The target was a YokE-like PH domain-containing protein.

Target sequence: MILDNVNPNDLFPTEKKGPSVLGIIEYQVQGENEFEGAFIATNERLIMNVDMNGQFYYRSISYNEIEKIDYDGQTIMFKFNIGNVPMHDIKSANVEMFVEYVKQHMIV

Starting nanobody (VHH), numbered sequentially along the chain: EVQLVESGGGLVQPGRSLTLSCAASGFDFAGSWMGWYRQAPGKQRELVAAIYRVDTIYADSVKGRFTISRDNAKNSIYLQMNSLRPEDTALYYCAKSTTLDFWAAIRGVGLYWGQGTQVTVSS

Structure prediction before any mutation:
Amino acid sequence: MILDNVNPNDLFPTEKKGPSVLGIIEYQVQGENEFEGAFIATNERLIMNVDMNGQFYYRSISYNEIEKIDYDGQTIMFKFNIGNVPMHDIKSANVEMFVEYVKQHMIV
Amino acid sequence: EVQLVESGGGLVQPGRSLTLSCAASGFDFAGSWMGWYRQAPGKQRELVAAIYRVDTIYADSVKGRFTISRDNAKNSIYLQMNSLRPEDTALYYCAKSTTLDFWAAIRGVGLYWGQGTQVTVSS
Repeated sequence: MILDNVNPNDLFPTEKKGPSVLGIIEYQVQGENEFEGAFIATNERLIMNVDMNGQFYYRSISYNEIEKIDYDGQTIMFKFNIGNVPMHDIKSANVEMFVEYVKQHMIV
Repeated sequence: EVQLVESGGGLVQPGRSLTLSCAASGFDFAGSWMGWYRQAPGKQRELVAAIYRVDTIYADSVKGRFTISRDNAKNSIYLQMNSLRPEDTALYYCAKSTTLDFWAAIRGVGLYWGQGTQVTVSS
């Protein structure tokens, strides 16, 4: 499965894919848990794909459920209403474009 | 007291559809994370779909076929299951959580469970 892409047939008719980021996502609940994952921004929502040791999950997140997004040059911190998601070891070329795209859609 | 009552399971042929319902009571339904889990014979219980407000999670294996929805006026969640396959055969559970942690939802941690409704997809 390619995590940082989306099949066009999985998008709404009015939806256009924007920038994406791929990296290692860590979580806060259980011991040592890091998974490969991606965020794909569209003009309508933020899509999250994760690979949990061969079990794949797809999350659709409204921009108005994102409380904050920060990037320090190494780590993106997503602060959602349902928890914080840090992403590190980011393989994507233009992380700042992604972060700015998301911030612009959070305001609207 | 938290109560979760699933319904809508049954025996269906491959390619057909079912709608599962879960009626909830005893907690602040609108402020709660709710989900559907399933357990097939000999397998671990796994998250199928979850919903908090408008945010949704799906197992990739059901993406495009299953849709979770919620009706706060009826204190209910639903799972619309289309294009059913034999691999979807399982006992399906409604669940609620007070935690808003995405990973806890996937791991099934901190949940109240219903009794389950059986879905069997067979010729």

All structures and changes in binding were predicted computationally, and none was confirmed by measurement.

The first variant used the starting nanobody as its template and changed T to R at position 56, F to Y at position 102 and I to F at position 106. T56 had made a backbone hydrogen bond with target S60, F102 had touched target M48 and R59, and I106 target M52 and Y57. The predicted effect on binding was strongly unfavorable. No reliable pose emerged, perhaps because the larger side chains crowded the interface.

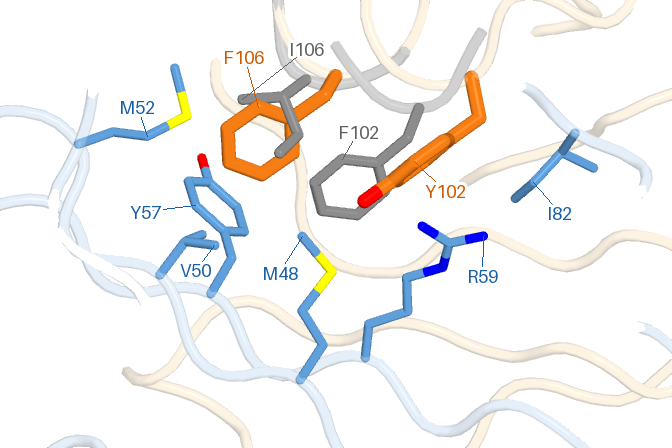
F to Y at position 102 and I to F at position 106 are overlaid on the template's pose, with old side chains gray, new ones orange and target residues, including M48, M52, Y57 and R59, blue. Only one of the repeated predictions is pictured each time, with dashes for its possible hydrogen bonds; the text counts only contacts that most of the models share.

The next variant changed R to Y at position 53, D to N at position 55 and F to P at position 102. R53 had formed a salt bridge with target E65, D55 had hydrogen-bonded to the backbone of target S62, and F102 had touched target M48 and R59. Predicted affinity fell sharply relative to the template. The complex could not be modelled confidently; removing two CDR2 charges may have contributed.

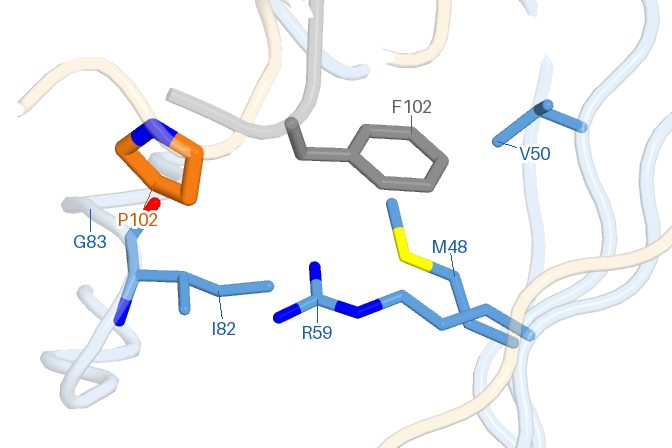
F to P at position 102 is overlaid on the template's pose near target M48, R59 and I82.

In CDR3, D to N at position 101 was paired with A to V at position 105. D101 had rested against target V29, while A105 had no stable contact. The pair was predicted to help binding and became the template. N101 still touched target V29, V105 made no lasting contact, and binder F102 gained target V85. Losing a charge beside a nonpolar residue, or a shift in the loop, might explain the gain.

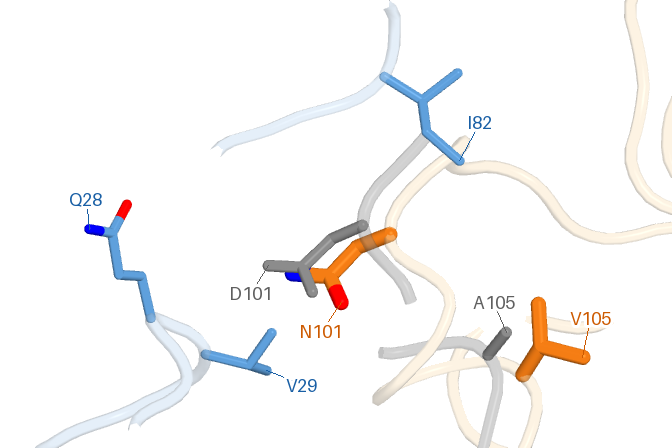
D to N at position 101 and A to V at position 105 appear with target Q28, V29 and I82.

Y to A at position 52 came with T to H at position 56. Y52 had leaned on target I82, and T56 had paired with the backbone of target S60. These substitutions were a predicted setback for binding. H56 kept the backbone bond, but A52 lost its contact. That lost packing may have outweighed gains elsewhere, including a salt bridge from binder D55 to target R59.

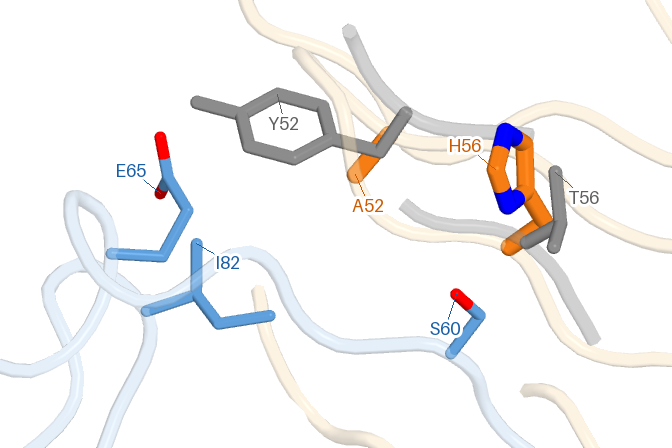
Y to A at position 52 and T to H at position 56 appear with target S60, E65 and I82.

Another variant changed T to A at position 56 and L to I at position 100, whose original residues had met target S60 and I82, respectively. Predicted binding was worse than the template's. A56 lost the backbone bond, and I100 only grazed target I82. Binder I57 and F102 also lost contact with target Y57 and V85, respectively, suggesting a looser interface despite a new salt bridge from binder D55 to target R59.

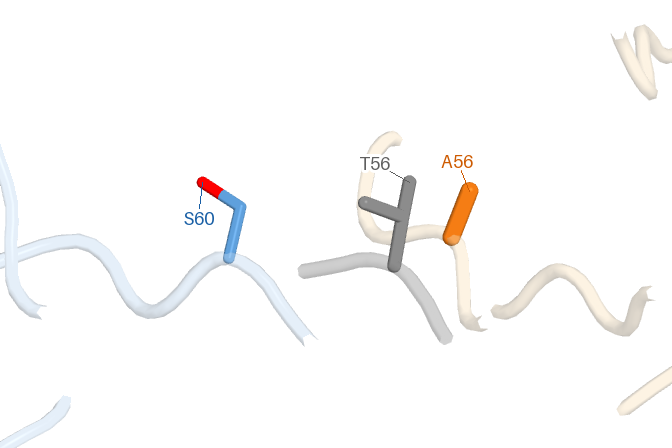
T to A at position 56 appears with target S60.

Y to I at position 52 was combined with D to M at position 55. Y52 had touched target I82, while D55 had touched target I61 and bonded to the S62 backbone, close to the like-charged target E65. The computed effect on binding was strongly unfavorable. No dependable pose resulted. Methionine would remove the repulsion, but probably also a useful hydrogen bond.

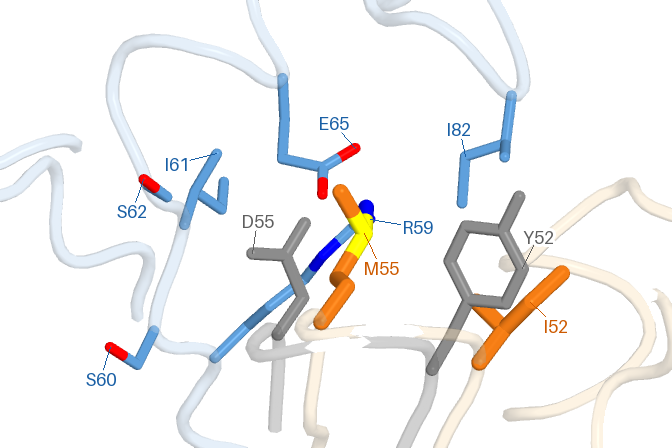
Y to I at position 52 and D to M at position 55 appear with target I61, S62, E65 and I82.

D to N at position 55 was next paired with A to G at position 59. D55 had contacted target I61 and S62, and A59 target Y57. Modelled affinity fell far below the template's. The binder's placement was uncertain. Asparagine nearly preserves aspartate's shape, so the lost charge may have mattered, although glycine's flexibility and missing methyl group offered another explanation.

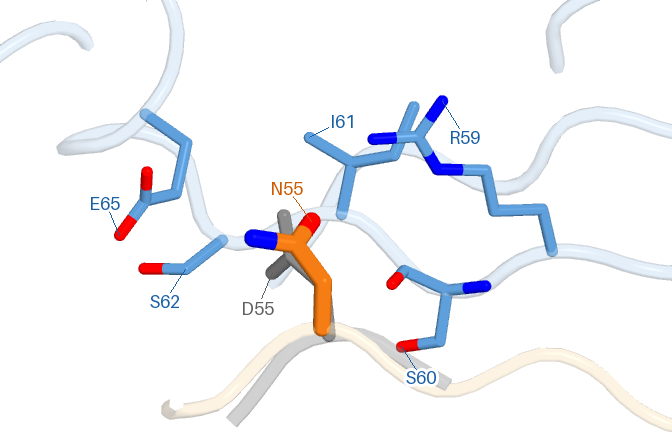
D to N at position 55 appears with target R59, I61, S62 and E65.

A CDR3 variant changed L to A at position 100, W to Y at position 103 and I to T at position 106. L100 had touched target I82, W103 had covered target I25, Y27, F35, M48, V50 and M52, and I106 had met target M52 and Y57. The set was predicted to hinder binding severely. It gave no convincing pose; smaller or more polar side chains probably covered this hydrophobic surface poorly.

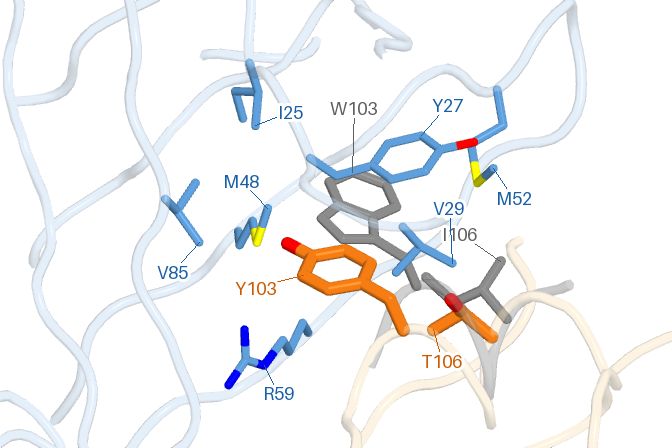
W to Y at position 103 and I to T at position 106 are overlaid on the template's pose near target I25, Y27, M48 and M52.

L to F at position 100 accompanied F to P at position 102. L100 had contacted target I82, and F102 target M48, R59 and V85. The pair was a predicted improvement for binding and became the template. F100 and P102 both lay against target I82, and P102 kept target R59 while giving up M48 and V85. Proline may have stiffened the loop, or the ring of F100 may have covered target I82 better.

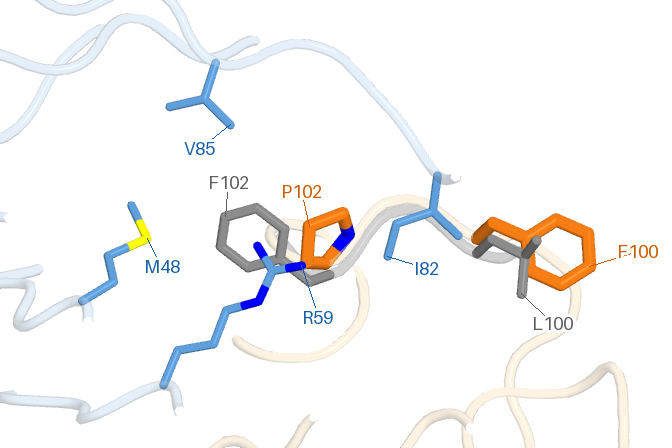
L to F at position 100 and F to P at position 102 appear with target M48, R59, I82 and V85.

T to H at position 56 was then combined with W to L at position 103. T56 had bonded to the backbone of target S60, and W103 had covered target I25, Y27, M48 and V50. Computed binding was far worse than the template's. No trustworthy pose was obtained. Since histidine had earlier preserved the backbone bond, losing the aromatic ring at position 103 was a plausible cause, though not isolated.

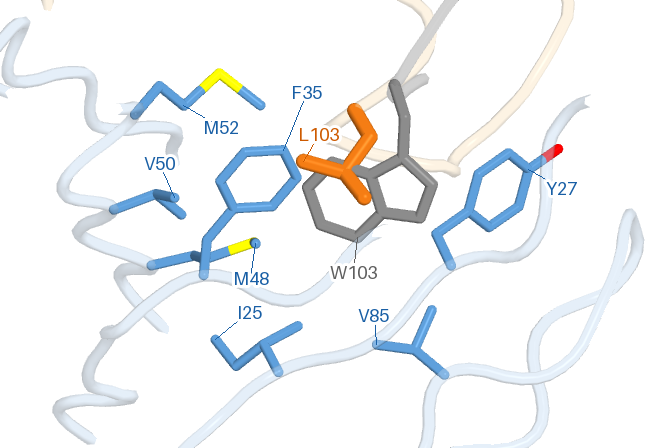
W to L at position 103 appears with target I25, Y27, M48 and V50.

The following variant changed T to Q at position 56, R to N at position 107 and V to I at position 109. T56 had paired with target S60, and V109 had touched target Q30. R107 had lain against target V29 and M52, with a hydrogen bond to target Y27 and a salt bridge to E32. Predicted affinity dropped steeply. The pose was unresolved, but asparagine may have been too short to replace arginine's packing.

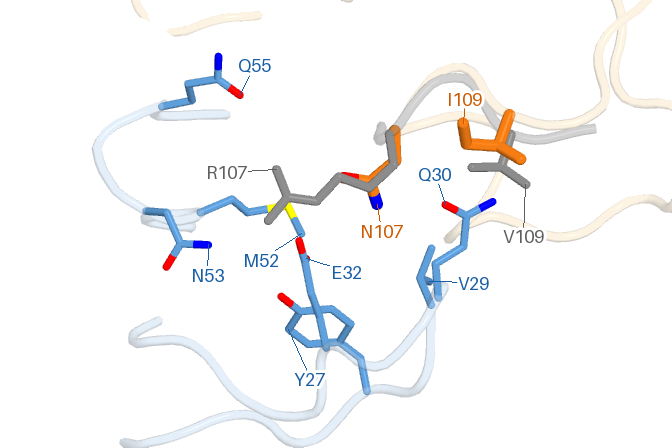
R to N at position 107 and V to I at position 109 are overlaid on the template's pose near target Y27, V29, Q30 and E32.

F to M at position 100 came with A to G at position 104. F100 had rested on target I82, while A104 had only brushed target V29. The substitutions were expected to hinder binding greatly. No reliable contacts could be assigned. Both new residues are more flexible, which might have unsettled CDR3.

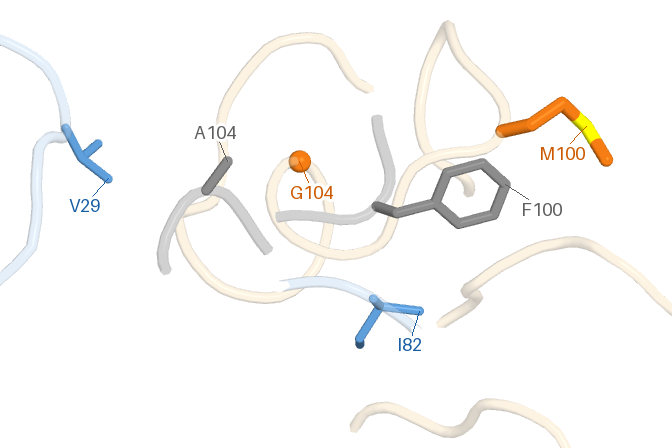
F to M at position 100 and A to G at position 104 are overlaid on the template's pose near target V29 and I82.

P to F at position 102 was paired with R to L at position 107. P102 had touched target R59 and I82, and R107 target Y27, V29, E32 and M52. This was a large predicted setback for binding. The model gave no firm pose. Phenylalanine had been accommodated at position 102 before, but perhaps fitted less well alongside binder F100.

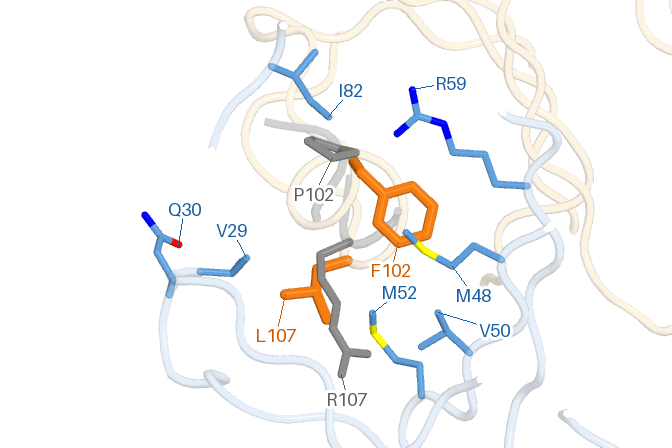
P to F at position 102 and R to L at position 107 appear with target V29, M52, R59 and I82.

In CDR2, V to I at position 54 accompanied Y to L at position 58. V54 had skimmed target S60 and S62, and binder Y58 had met target Y58 through both packing and a backbone hydrogen bond. Predicted binding was much worse than the template's. The complex was poorly defined; leucine may have supported the strand pairing less well than tyrosine.

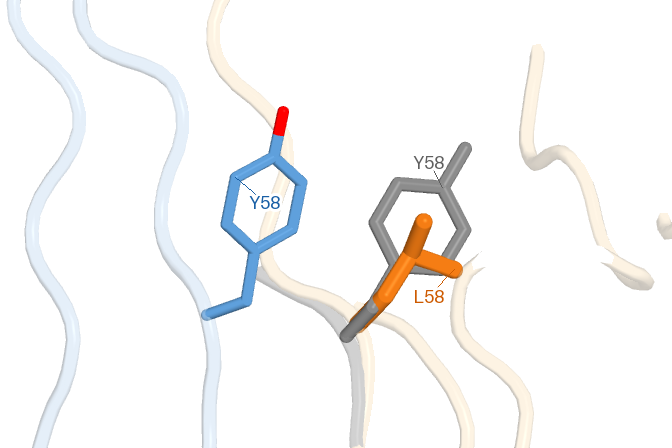
Y to L at binder position 58 is overlaid on the template's pose beside target Y58.

Another variant changed T to E at position 98, F to K at position 100 and R to L at position 107. T98 had lacked a stable contact, F100 had touched target I82, and R107 target Y27, V29, E32 and M52. The modelled effect on binding was strongly unfavorable. No credible pose emerged, and a charged lysine was plausibly a poor partner for target I82.

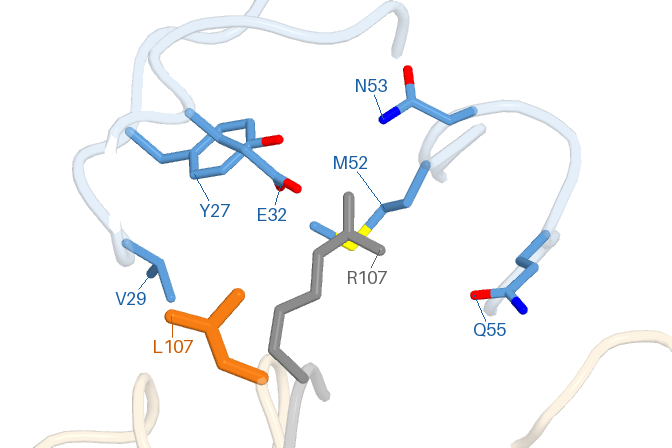
R to L at position 107 is overlaid on the template's pose near target Y27, V29, E32 and M52.

W to F at position 103 and I to M at position 106 were combined with R to L at position 107. W103 had covered target I25, Y27, M48 and V50, I106 had touched target M52 and Y57, and R107 had made polar links to target Y27 and E32. Predicted affinity rose, and this variant became the template.

F103 kept target I25, Y27 and M48 and added F35 and V85. M106 touched target V50, M52 and Y57, with a backbone hydrogen bond to the last, while L107 lay against target Y27, V29 and M52. Binder N101 gained a hydrogen bond to the backbone of target Q28, and binder A104 settled against target V29. The new side chains may have shared the hydrophobic surface more effectively, compensating for arginine's lost polar links. Leucine at position 107 had also appeared in much poorer variants, so its value probably depended on its neighbors.

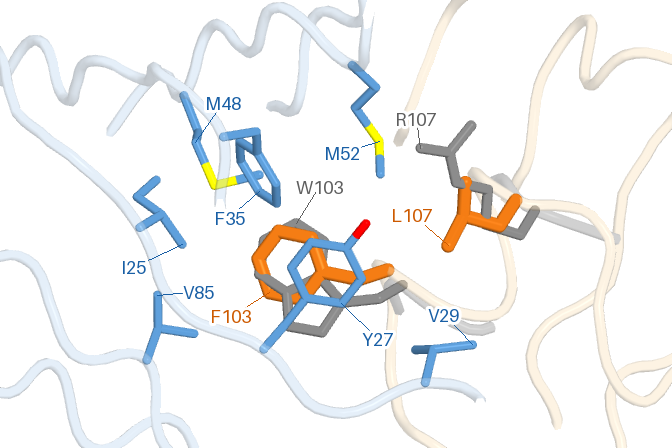
W to F at position 103 and R to L at position 107 appear with target I25, Y27, V29, F35, M48 and M52.

The next variant changed W to L at position 33, A to Y at position 59 and N to L at position 101. W33 had touched target I82, A59 target Y57, and N101 the backbone of target Q28. The set was predicted to hinder binding severely. No secure pose was found. Leucine's side chain cannot hydrogen-bond, and tyrosine may have been too bulky for position 59.

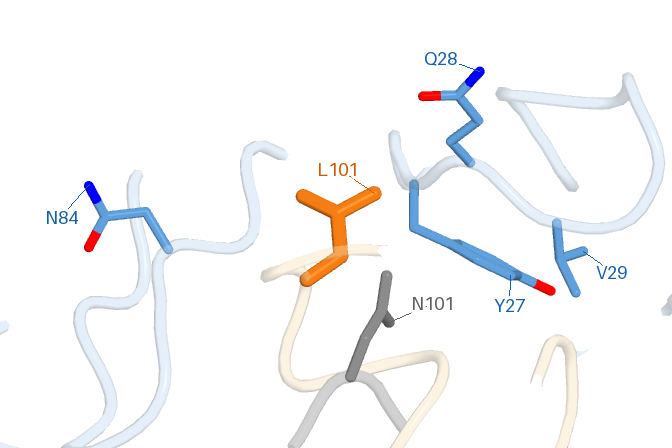
N to L at position 101 appears with target Y27, Q28, V29 and N84.

W to L at position 33 was also combined with R to K at position 53 and L to M at position 107. W33 had touched target I82, R53 had formed a salt bridge with target E65, and L107 had met target Y27, V29 and M52. The result was a major predicted setback for binding. The pose was again uncertain. Sharing the loss of W33 with the preceding variant suggested, without proving, that this large ring mattered.

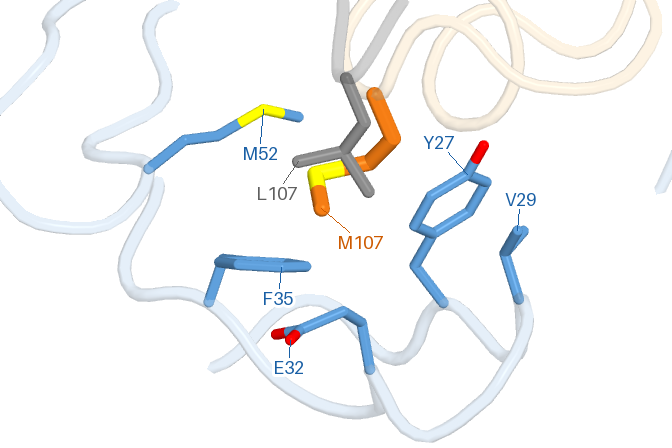
L to M at position 107 appears with target Y27, V29 and M52.

The best design was the template carrying F100, N101, P102, F103, V105, M106 and L107, all in CDR3. Its predicted binding was far better than the starting nanobody's, and its interface was modelled with moderate confidence.

Final sequence: EVQLVESGGGLVQPGRSLTLSCAASGFDFAGSWMGWYRQAPGKQRELVAAIYRVDTIYADSVKGRFTISRDNAKNSIYLQMNSLRPEDTALYYCAKSTTFNPFAVMLGVGLYWGQGTQVTVSS

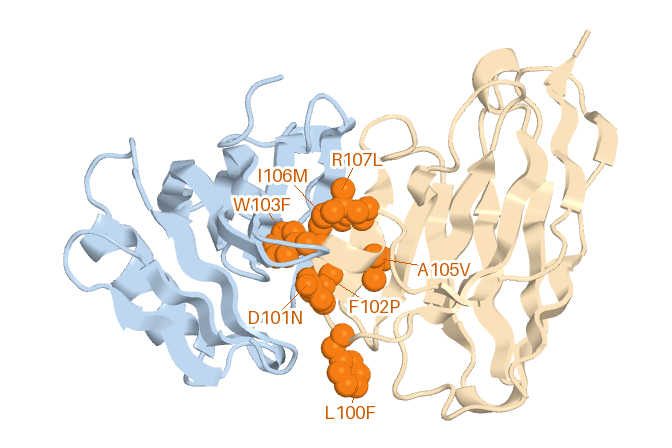
The final complex is shown with the target pale blue, the binder pale orange and side chains that differ from the start as orange spheres.

Overall, the predictions favored a binder that paired with a target strand and covered the adjacent hydrophobic surface. Binder T56, Y58 and D60 made backbone bonds to target S60, Y58 and F56, flanked by salt bridges from binder R53, D55 and K63 to target E65, R59 and D10. Target I82 was best served by aromatic residues at binder positions 33, 52 and 100, together with proline at 102. The surface around target Y27, M48 and M52 suited an aromatic ring at binder position 103 combined with nonpolar chains at 106 and 107, while asparagine at 101 supplied a hydrogen bond.

The predictions disfavored variants that replaced binder W33, Y52, R53, D55, T56, Y58 or A59, put a small, flexible or charged residue at position 100, or placed short polar side chains at 106 or 107. Because every variant carried several substitutions, these preferences applied to combinations more firmly than to any single residue.